User: The target is the DUF5817 domain-containing protein from Nitrososphaerota.

Target sequence: MGRLYRIVRCSSCGNLQITSARKRFRCVRCGAVQDVSSVKPLYATEDSRRARMVLAELKSRGRISGFRKPAGMKRG

Starting minibinder: SDDEEELIGQELVYRLVQAIDSPEEMARAIREFHRRYGLSPEELARYANEALELNGLDDLKRRIKRRLEEDRRNHGDEVVRRFLRAL

Backbone model:
């Protein structure tokens, strides 16, 4: 049984990172400490290499789409 | 616990990034963590390394190493030297 790696978004600054912690993580960008249970992971896997690949893809997708916050753009 | 090790590594990475332009501040952070947490330089390096590598921050790790190596005062600082060797 391996460790579970979750991709999480920092609720304070929006940074994406991977954590294998069960309870809390600290954002490496802004330093905020958050409960793992208070965030919905974007992705989870027992394979750390897979988690790193998905993280890179998620960061790249944000740049390719040209949108920062897509939810409000569809109102038209 | 595993959570505490990961949090310490994340905190140290955060501190090193904030101090990226000051080898003196970086070295001070490493010594502070060594003293405060009672962790060996090798343990600190392992925790920081796990956070850096897991999050794809290899370029940042290389920059941290270079900045610390460039300051000759760190060559005589056993805690920093051991941290660098293990990072």
């Amino acid at each position: 049984m391996g460790r579970l790696y979750r991709i999480v978004r920092c609720s304070s600054c929006g940074n994406l990172q991977i954590t294998s912690a069960r309870k809390r993580f600290r954002c490496v960008r802004c330093g905020a400490v958050q409960d793992v249970s208070s965030v919905k992971p974007l992705y989870a896997t027992e394979d750390s290499r897979r988690a790193r690949m998905v993280l890179a893809e998620l960061k790249s997708r944000g740049r390719i789409s040209g949108f920062r916050k897509p939810a409000g753009m569809k109102r038209g | 616990s595993d959570d505490e090790e990961e949090l310490i590594g994340q905190e140290l990475v955060y501190r090193l990034v904030q101090a990226i332009d000051s080898p003196e501040e970086m070295a001070r952070a490493i010594r502070e963590f060594h003293r405060r947490y009672g962790l060996s330089p090798e343990e600190l390096a392992r925790y920081a390394n796990e956070a850096l590598e897991l999050n794809g921050l290899d370029d940042l790790k290389r920059r941290i190493k270079r900045r610390l190596e460039e300051d000759r005062r760190n060559h005589g600082d056993e805690v920093v030297r051991r941290f660098l060797r293990a990072l």

All structures and outcomes here are computed predictions, untested by experiment. Does Arg73→Glu push the binder's affinity up or down?

Model: Neither, according to the prediction. Position 73, in binder helix 5, makes no lasting target contact with either charge. The starting design remains the incumbent, the best so far.

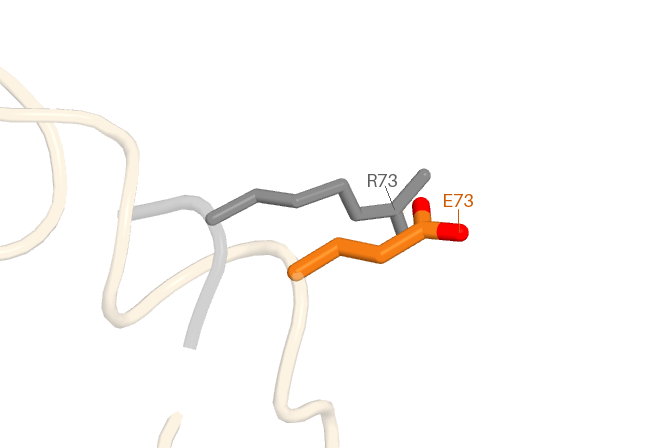
Arg73→Glu, with the old side chain gray and the new orange; target residues, blue in close-ups, are too distant to appear here. In every panel, a dashed line is a polar contact in that particular model; only those that persist from model to model count as bonds in the text.

User: How would binding shift if the binder took on Gln18→Arg?

Model: It is predicted to strengthen, making this mutant the incumbent. Gln18 in helix 1 grazes target Arg29, while arginine has no steady partner, so the contacts don't explain the gain.

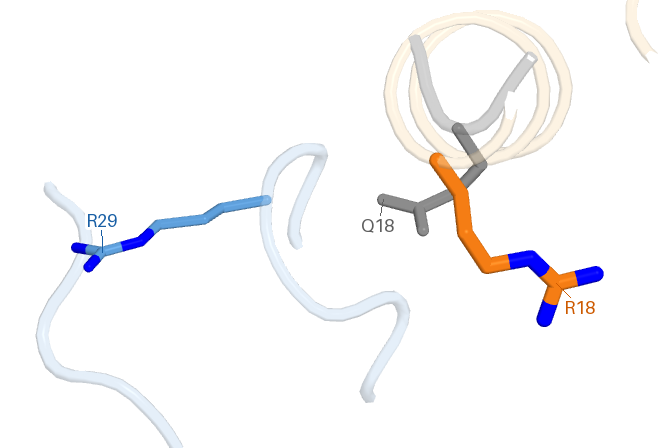
Gln18→Arg beside target Arg29.

User: If the incumbent acquires Glu43→Asp, which way does binding move?

Model: It is expected to stay flat, so Glu43 stays. Neither acid engages the target from this spot in helix 3.

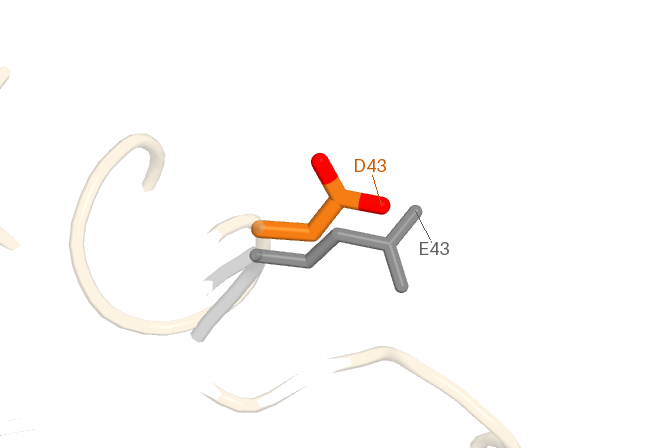
Glu43→Asp, with no target residue near enough to draw.

User: If the binder carried Asp3→Gln, would binding get stronger?

Model: No, predicted binding weakens sharply, and Asp3 is kept. In helix 1, it rests against target Ala21 and hydrogen-bonds to the backbone of target Arg22. Glutamine keeps only the Ala21 contact, suggesting that the backbone bond needs the short, charged side chain.

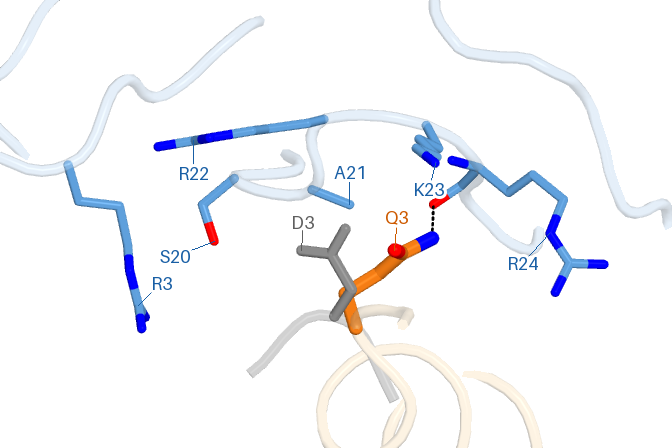
Asp3→Gln with target Arg3 and Ser20 through Arg24.

User: Does Val17→Trp make this a better binder?

Model: Yes, a far better one in the prediction, and it becomes the incumbent. Val17 in helix 1 has no stable target contact, whereas tryptophan lies against target Val28 and Arg29. The gain could come from that packing or from removing valine, whose branching suits helices poorly.

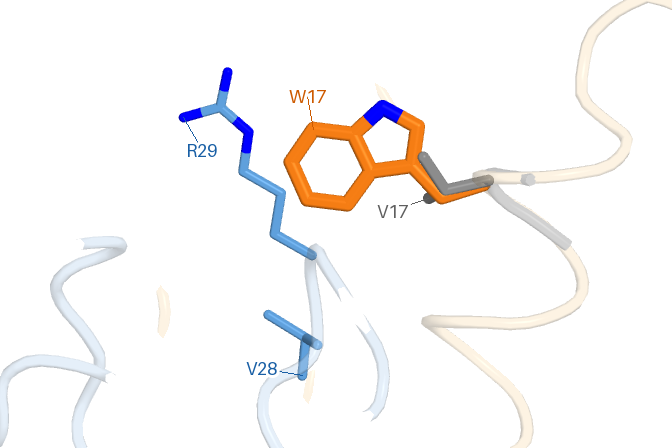
Val17→Trp with target Val28 and Arg29.

User: Does Gln10→Trp push affinity up or down?

Model: Predicted affinity goes far down, so Gln10 stays. From helix 1, it hydrogen-bonds to the backbone of target Arg26 and nestles against that residue and Val28. The mutant has no reliably placed complex, so its contacts are unknown. Plausibly, the bulky ring cannot fit where the slim amide meets the target strand.

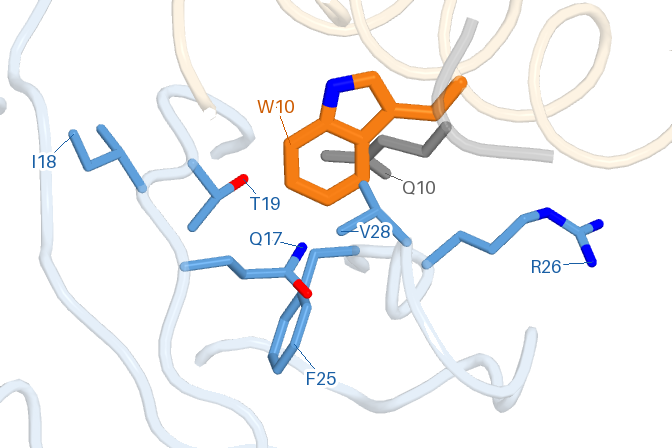
Gln10→Trp amid target residues including Thr19, Phe25, Arg26 and Val28.

User: How would binding shift with Asp2→Glu?

Model: No real shift is predicted, and the incumbent stands. Asp2, early in helix 1, has no steady contact in this design. The longer glutamate forms a salt bridge with target Arg3, without evident benefit.

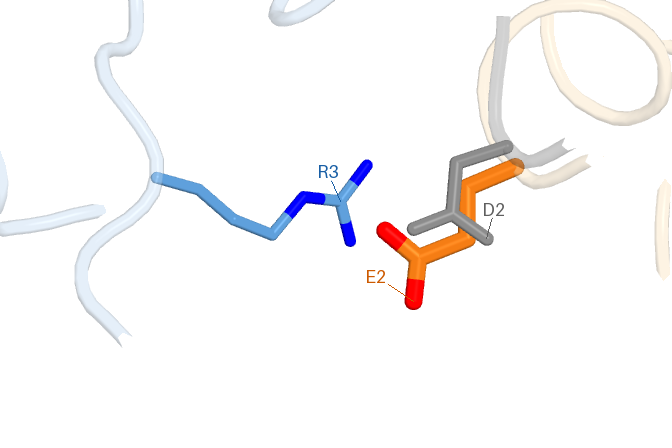
Asp2→Glu with target Arg3.

User: Suppose the incumbent acquires Ala51→Val. Where does binding go?

Model: Upward, in the prediction, and the substitution is carried forward. Ala51 in helix 3 makes no lasting target contact, while valine just brushes target Val28. Binder Gln10 also gains a hydrogen bond to target Thr19, so the added bulk may help settle the neighboring interface.

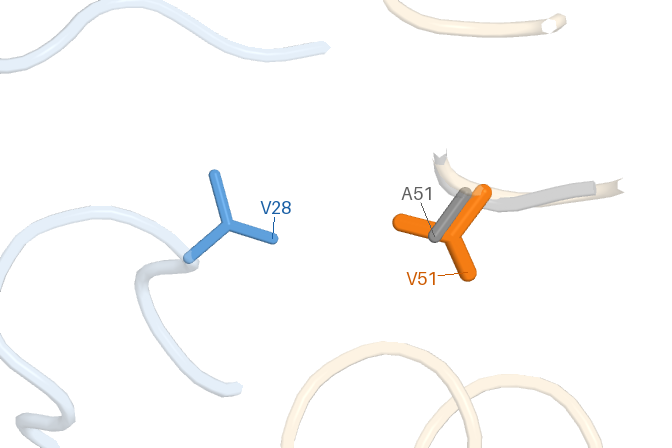
Ala51→Val with target Val28.

User: Would Glu53→Arg strengthen binding?

Model: No, computed binding stays about the same, so Glu53 remains. This helix 3 residue only skims target Arg52. Arginine puts a like charge near Arg52 at no apparent cost, suggesting that the pairing matters little.

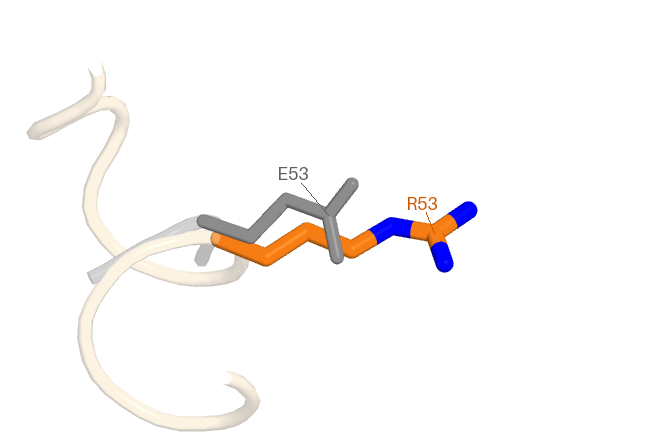
Glu53→Arg, with no target residue close enough to be drawn.

User: Does Tyr14→Phe make a better binder?

Model: No, it is predicted to be no different, and Tyr14 stays. Both rings reach from helix 1 to cover target Val28, Arg29, Cys30 and Gly31, so the hydroxyl looks dispensable.

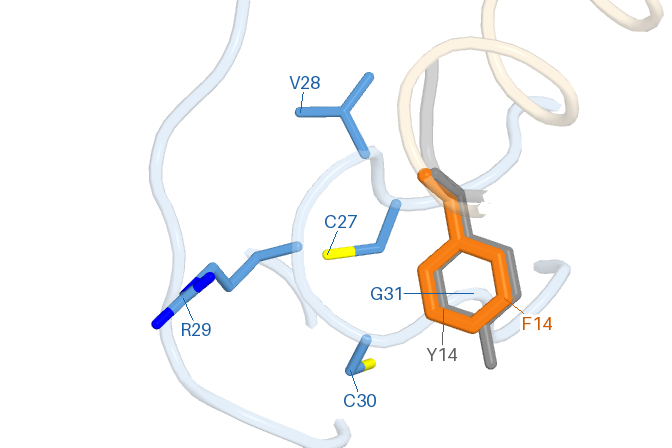
Tyr14→Phe with target Cys27 through Gly31.

User: Does Trp17→Tyr raise or lower affinity?

Model: Neither, as modelled, so Trp17 is retained. Tyrosine still leans on target Arg29 but gives up Val28, a contact this position apparently can spare.

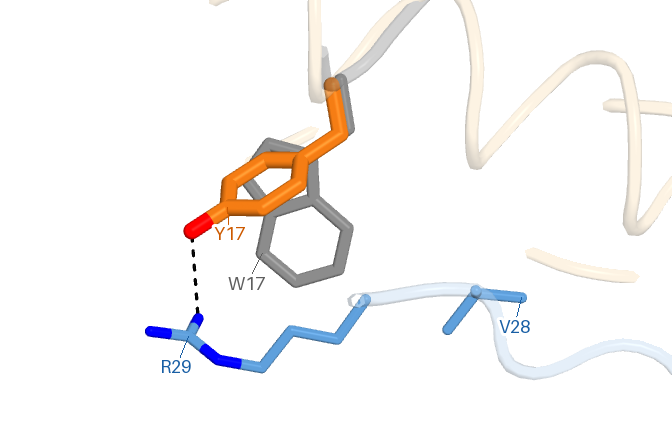
Trp17→Tyr with target Val28 and Arg29.

User: How would binding respond to Tyr14→Asn?

Model: It is expected to hold level, leaving the incumbent in place. Asparagine touches target Val28 and Gly31 and hydrogen-bonds to the backbone of Val28 and Arg29. Those bonds may compensate for losing the ring's broader packing.

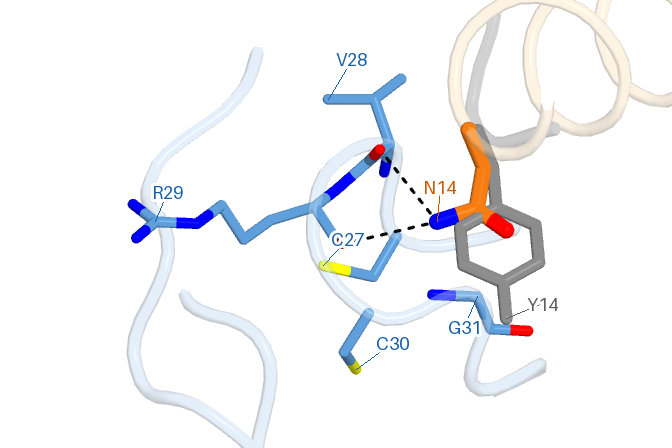
Tyr14→Asn with target Cys27 through Gly31.

User: If the incumbent takes on Trp17→Ala, which way does binding move?

Model: Predicted binding stays flat, and the incumbent is unchanged. Alanine loses the packing against target Val28 and Arg29, so those contacts alone don't explain tryptophan's earlier advantage. Perhaps removing valine was what mattered, or perhaps binder Val51, added since, makes the ring less important.

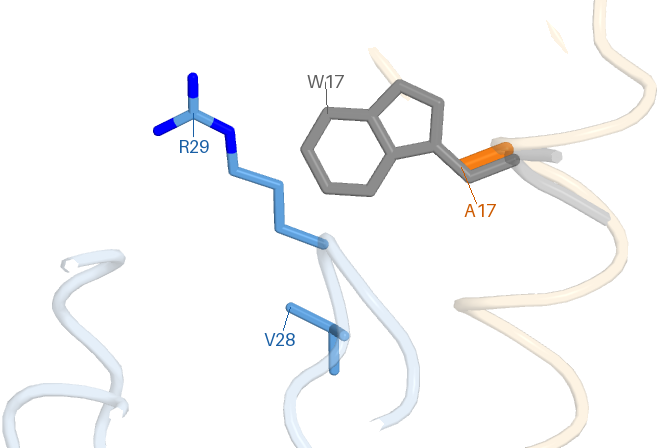
Trp17→Ala with target Val28 and Arg29.

User: Would the binder hold more tightly with Glu11→Asp?

Model: No, modelled binding is about the same, so Glu11 stays. Both acids sit against target Arg26 from helix 1. Aspartate adds a salt bridge to it, but such pairs often yield little when water competes for the charges.

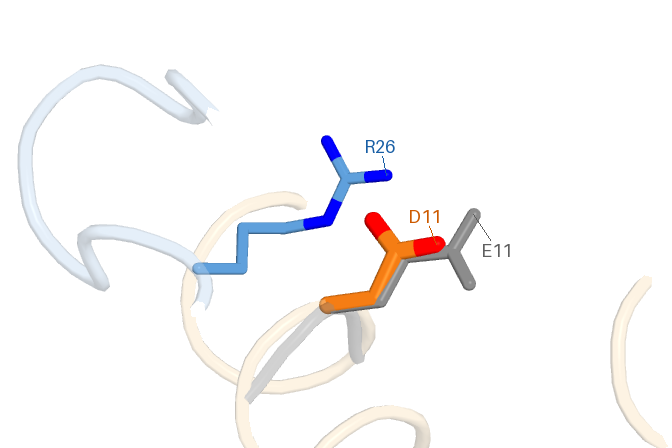
Glu11→Asp with target Arg26.

User: Does Glu6→Asp improve the binder?

Model: No, it is predicted to be worse and is dropped. Glu6 in helix 1 fits against target Thr19 and Ser20, hydrogen-bonding to both and to the backbone of Ser20 and Ala21. Aspartate merely grazes Ser20 and Ala21, probably because it is one carbon too short. A new salt bridge between binder Glu50 and target Arg3 does not make up the loss.

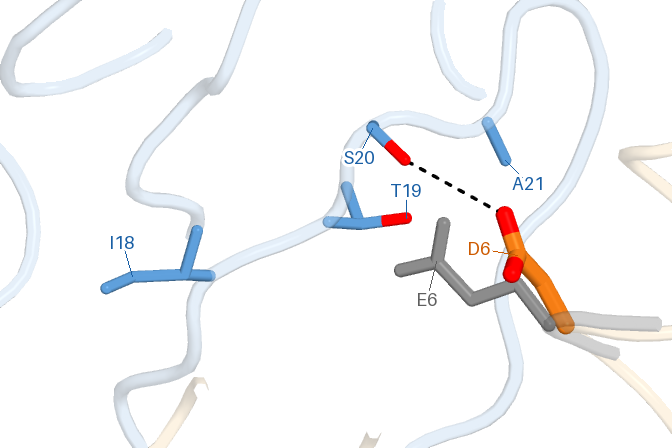
Glu6→Asp with target Ile18 through Ala21.

User: Does Leu54→Phe send affinity up or down?

Model: Down, by prediction, so Leu54 stays. From helix 3, leucine contacts target Tyr5 and Ile18, while phenylalanine keeps only Tyr5. The flat ring seems a poorer match for this hydrophobic patch. Target Arg3 also switches its salt bridge from binder Asp2 to binder Glu50.

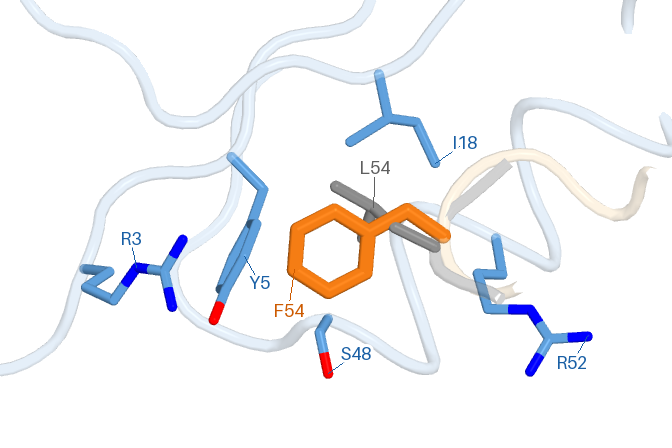
Leu54→Phe with target Arg3, Tyr5, Ile18, Ser48 and Arg52.

User: How would binding shift with Tyr14→Leu?

Model: It is predicted to weaken, and Tyr14 is kept. Leucine still meets target Val28, Cys30 and Gly31 but loses Arg29, which tyrosine, phenylalanine and asparagine all engage. That may be the difference, although binder Gln10 also loses its hydrogen bond to target Thr19, while binder Arg18 gains one to the backbone of target Cys30.

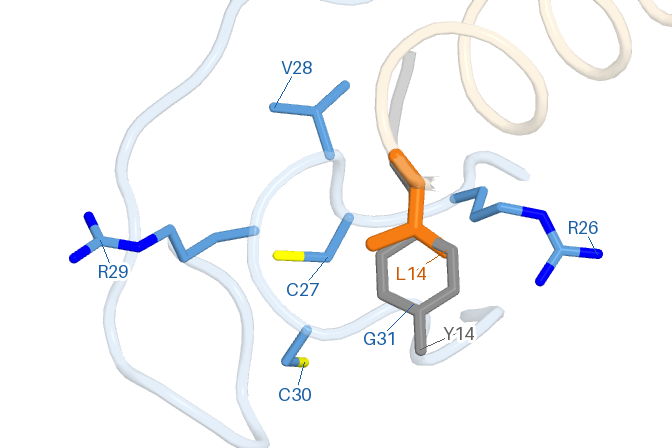
Tyr14→Leu with target Arg26 through Gly31.

User: If the present incumbent acquires Asp2→Glu, where does binding move?

Model: Nowhere much, in the prediction, so Asp2 stays. In this design aspartate already forms a salt bridge with target Arg3, and glutamate simply preserves it.

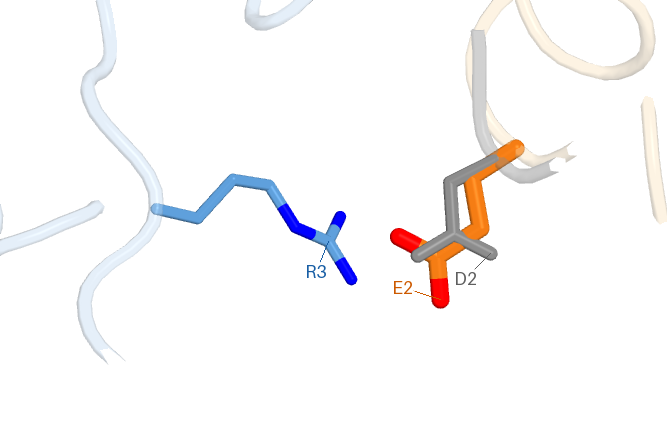
Asp2→Glu beside target Arg3.

User: If the binder carried Glu6→Asn, would binding get stronger?

Model: No, it is expected to weaken, and Glu6 remains. Of glutamate's network with target Thr19, Ser20 and Ala21, asparagine retains only a hydrogen bond to Ser20. Both shorter replacements do worse, charged or neutral, which suggests that reach matters here.

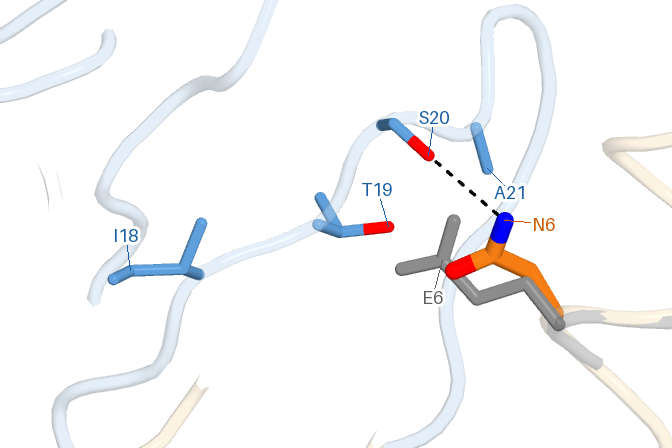
Glu6→Asn with target Ile18 through Ala21.

User: Which design is best overall?

Model: The one carrying Val17→Trp/Gln18→Arg/Ala51→Val. It is predicted to bind far better than the start, with a confidently modelled interface.

Its sequence: SDDEEELIGQELVYRLWRAIDSPEEMARAIREFHRRYGLSPEELARYANEVLELNGLDDLKRRIKRRLEEDRRNHGDEVVRRFLRAL

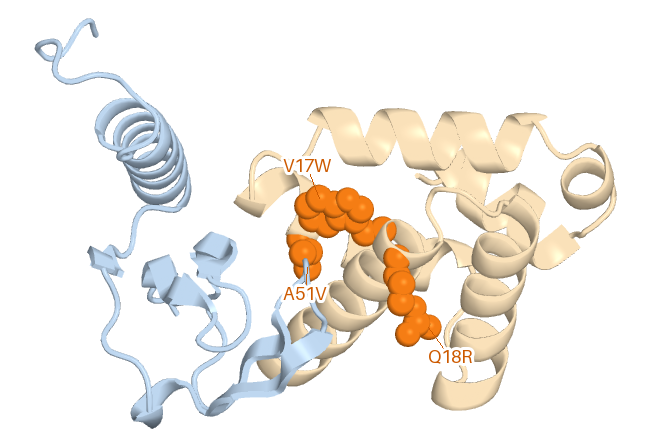
The final complex, with the target pale blue, the binder pale orange and the Val17→Trp/Gln18→Arg/Ala51→Val side chains as orange spheres.

User: What does this target want from a binder?

Model: The predictions favor a helix whose polar side chains bond to the target's backbone. That means a short acid at binder position 3 for target Arg22, the longer glutamate at 6 for target Thr19 through Ala21, and glutamine at 10 for target Arg26. At binder position 14, an aromatic ring or a hydrogen-bonding asparagine suits the target stretch from Val28 to Gly31.

On helix 3, they favor leucine at 54 against target Tyr5 and Ile18, and valine at 51 near target Val28. Binder Asn55 bonds to the backbone of target Ile18, though no mutant tests it. Back on helix 1, arginine is preferred to glutamine at 18 for unclear reasons, and tryptophan, tyrosine and alanine serve about equally at 17 once Val51 is present.

The predictions argue against glutamine at binder position 3, a shorter side chain at 6, tryptophan at 10, leucine at 14, phenylalanine at 54 and probably valine at 17. Although the site is rich in arginine, extra salt bridges bring no predicted gain, so preserving the backbone hydrogen bonds and close packing looks more valuable.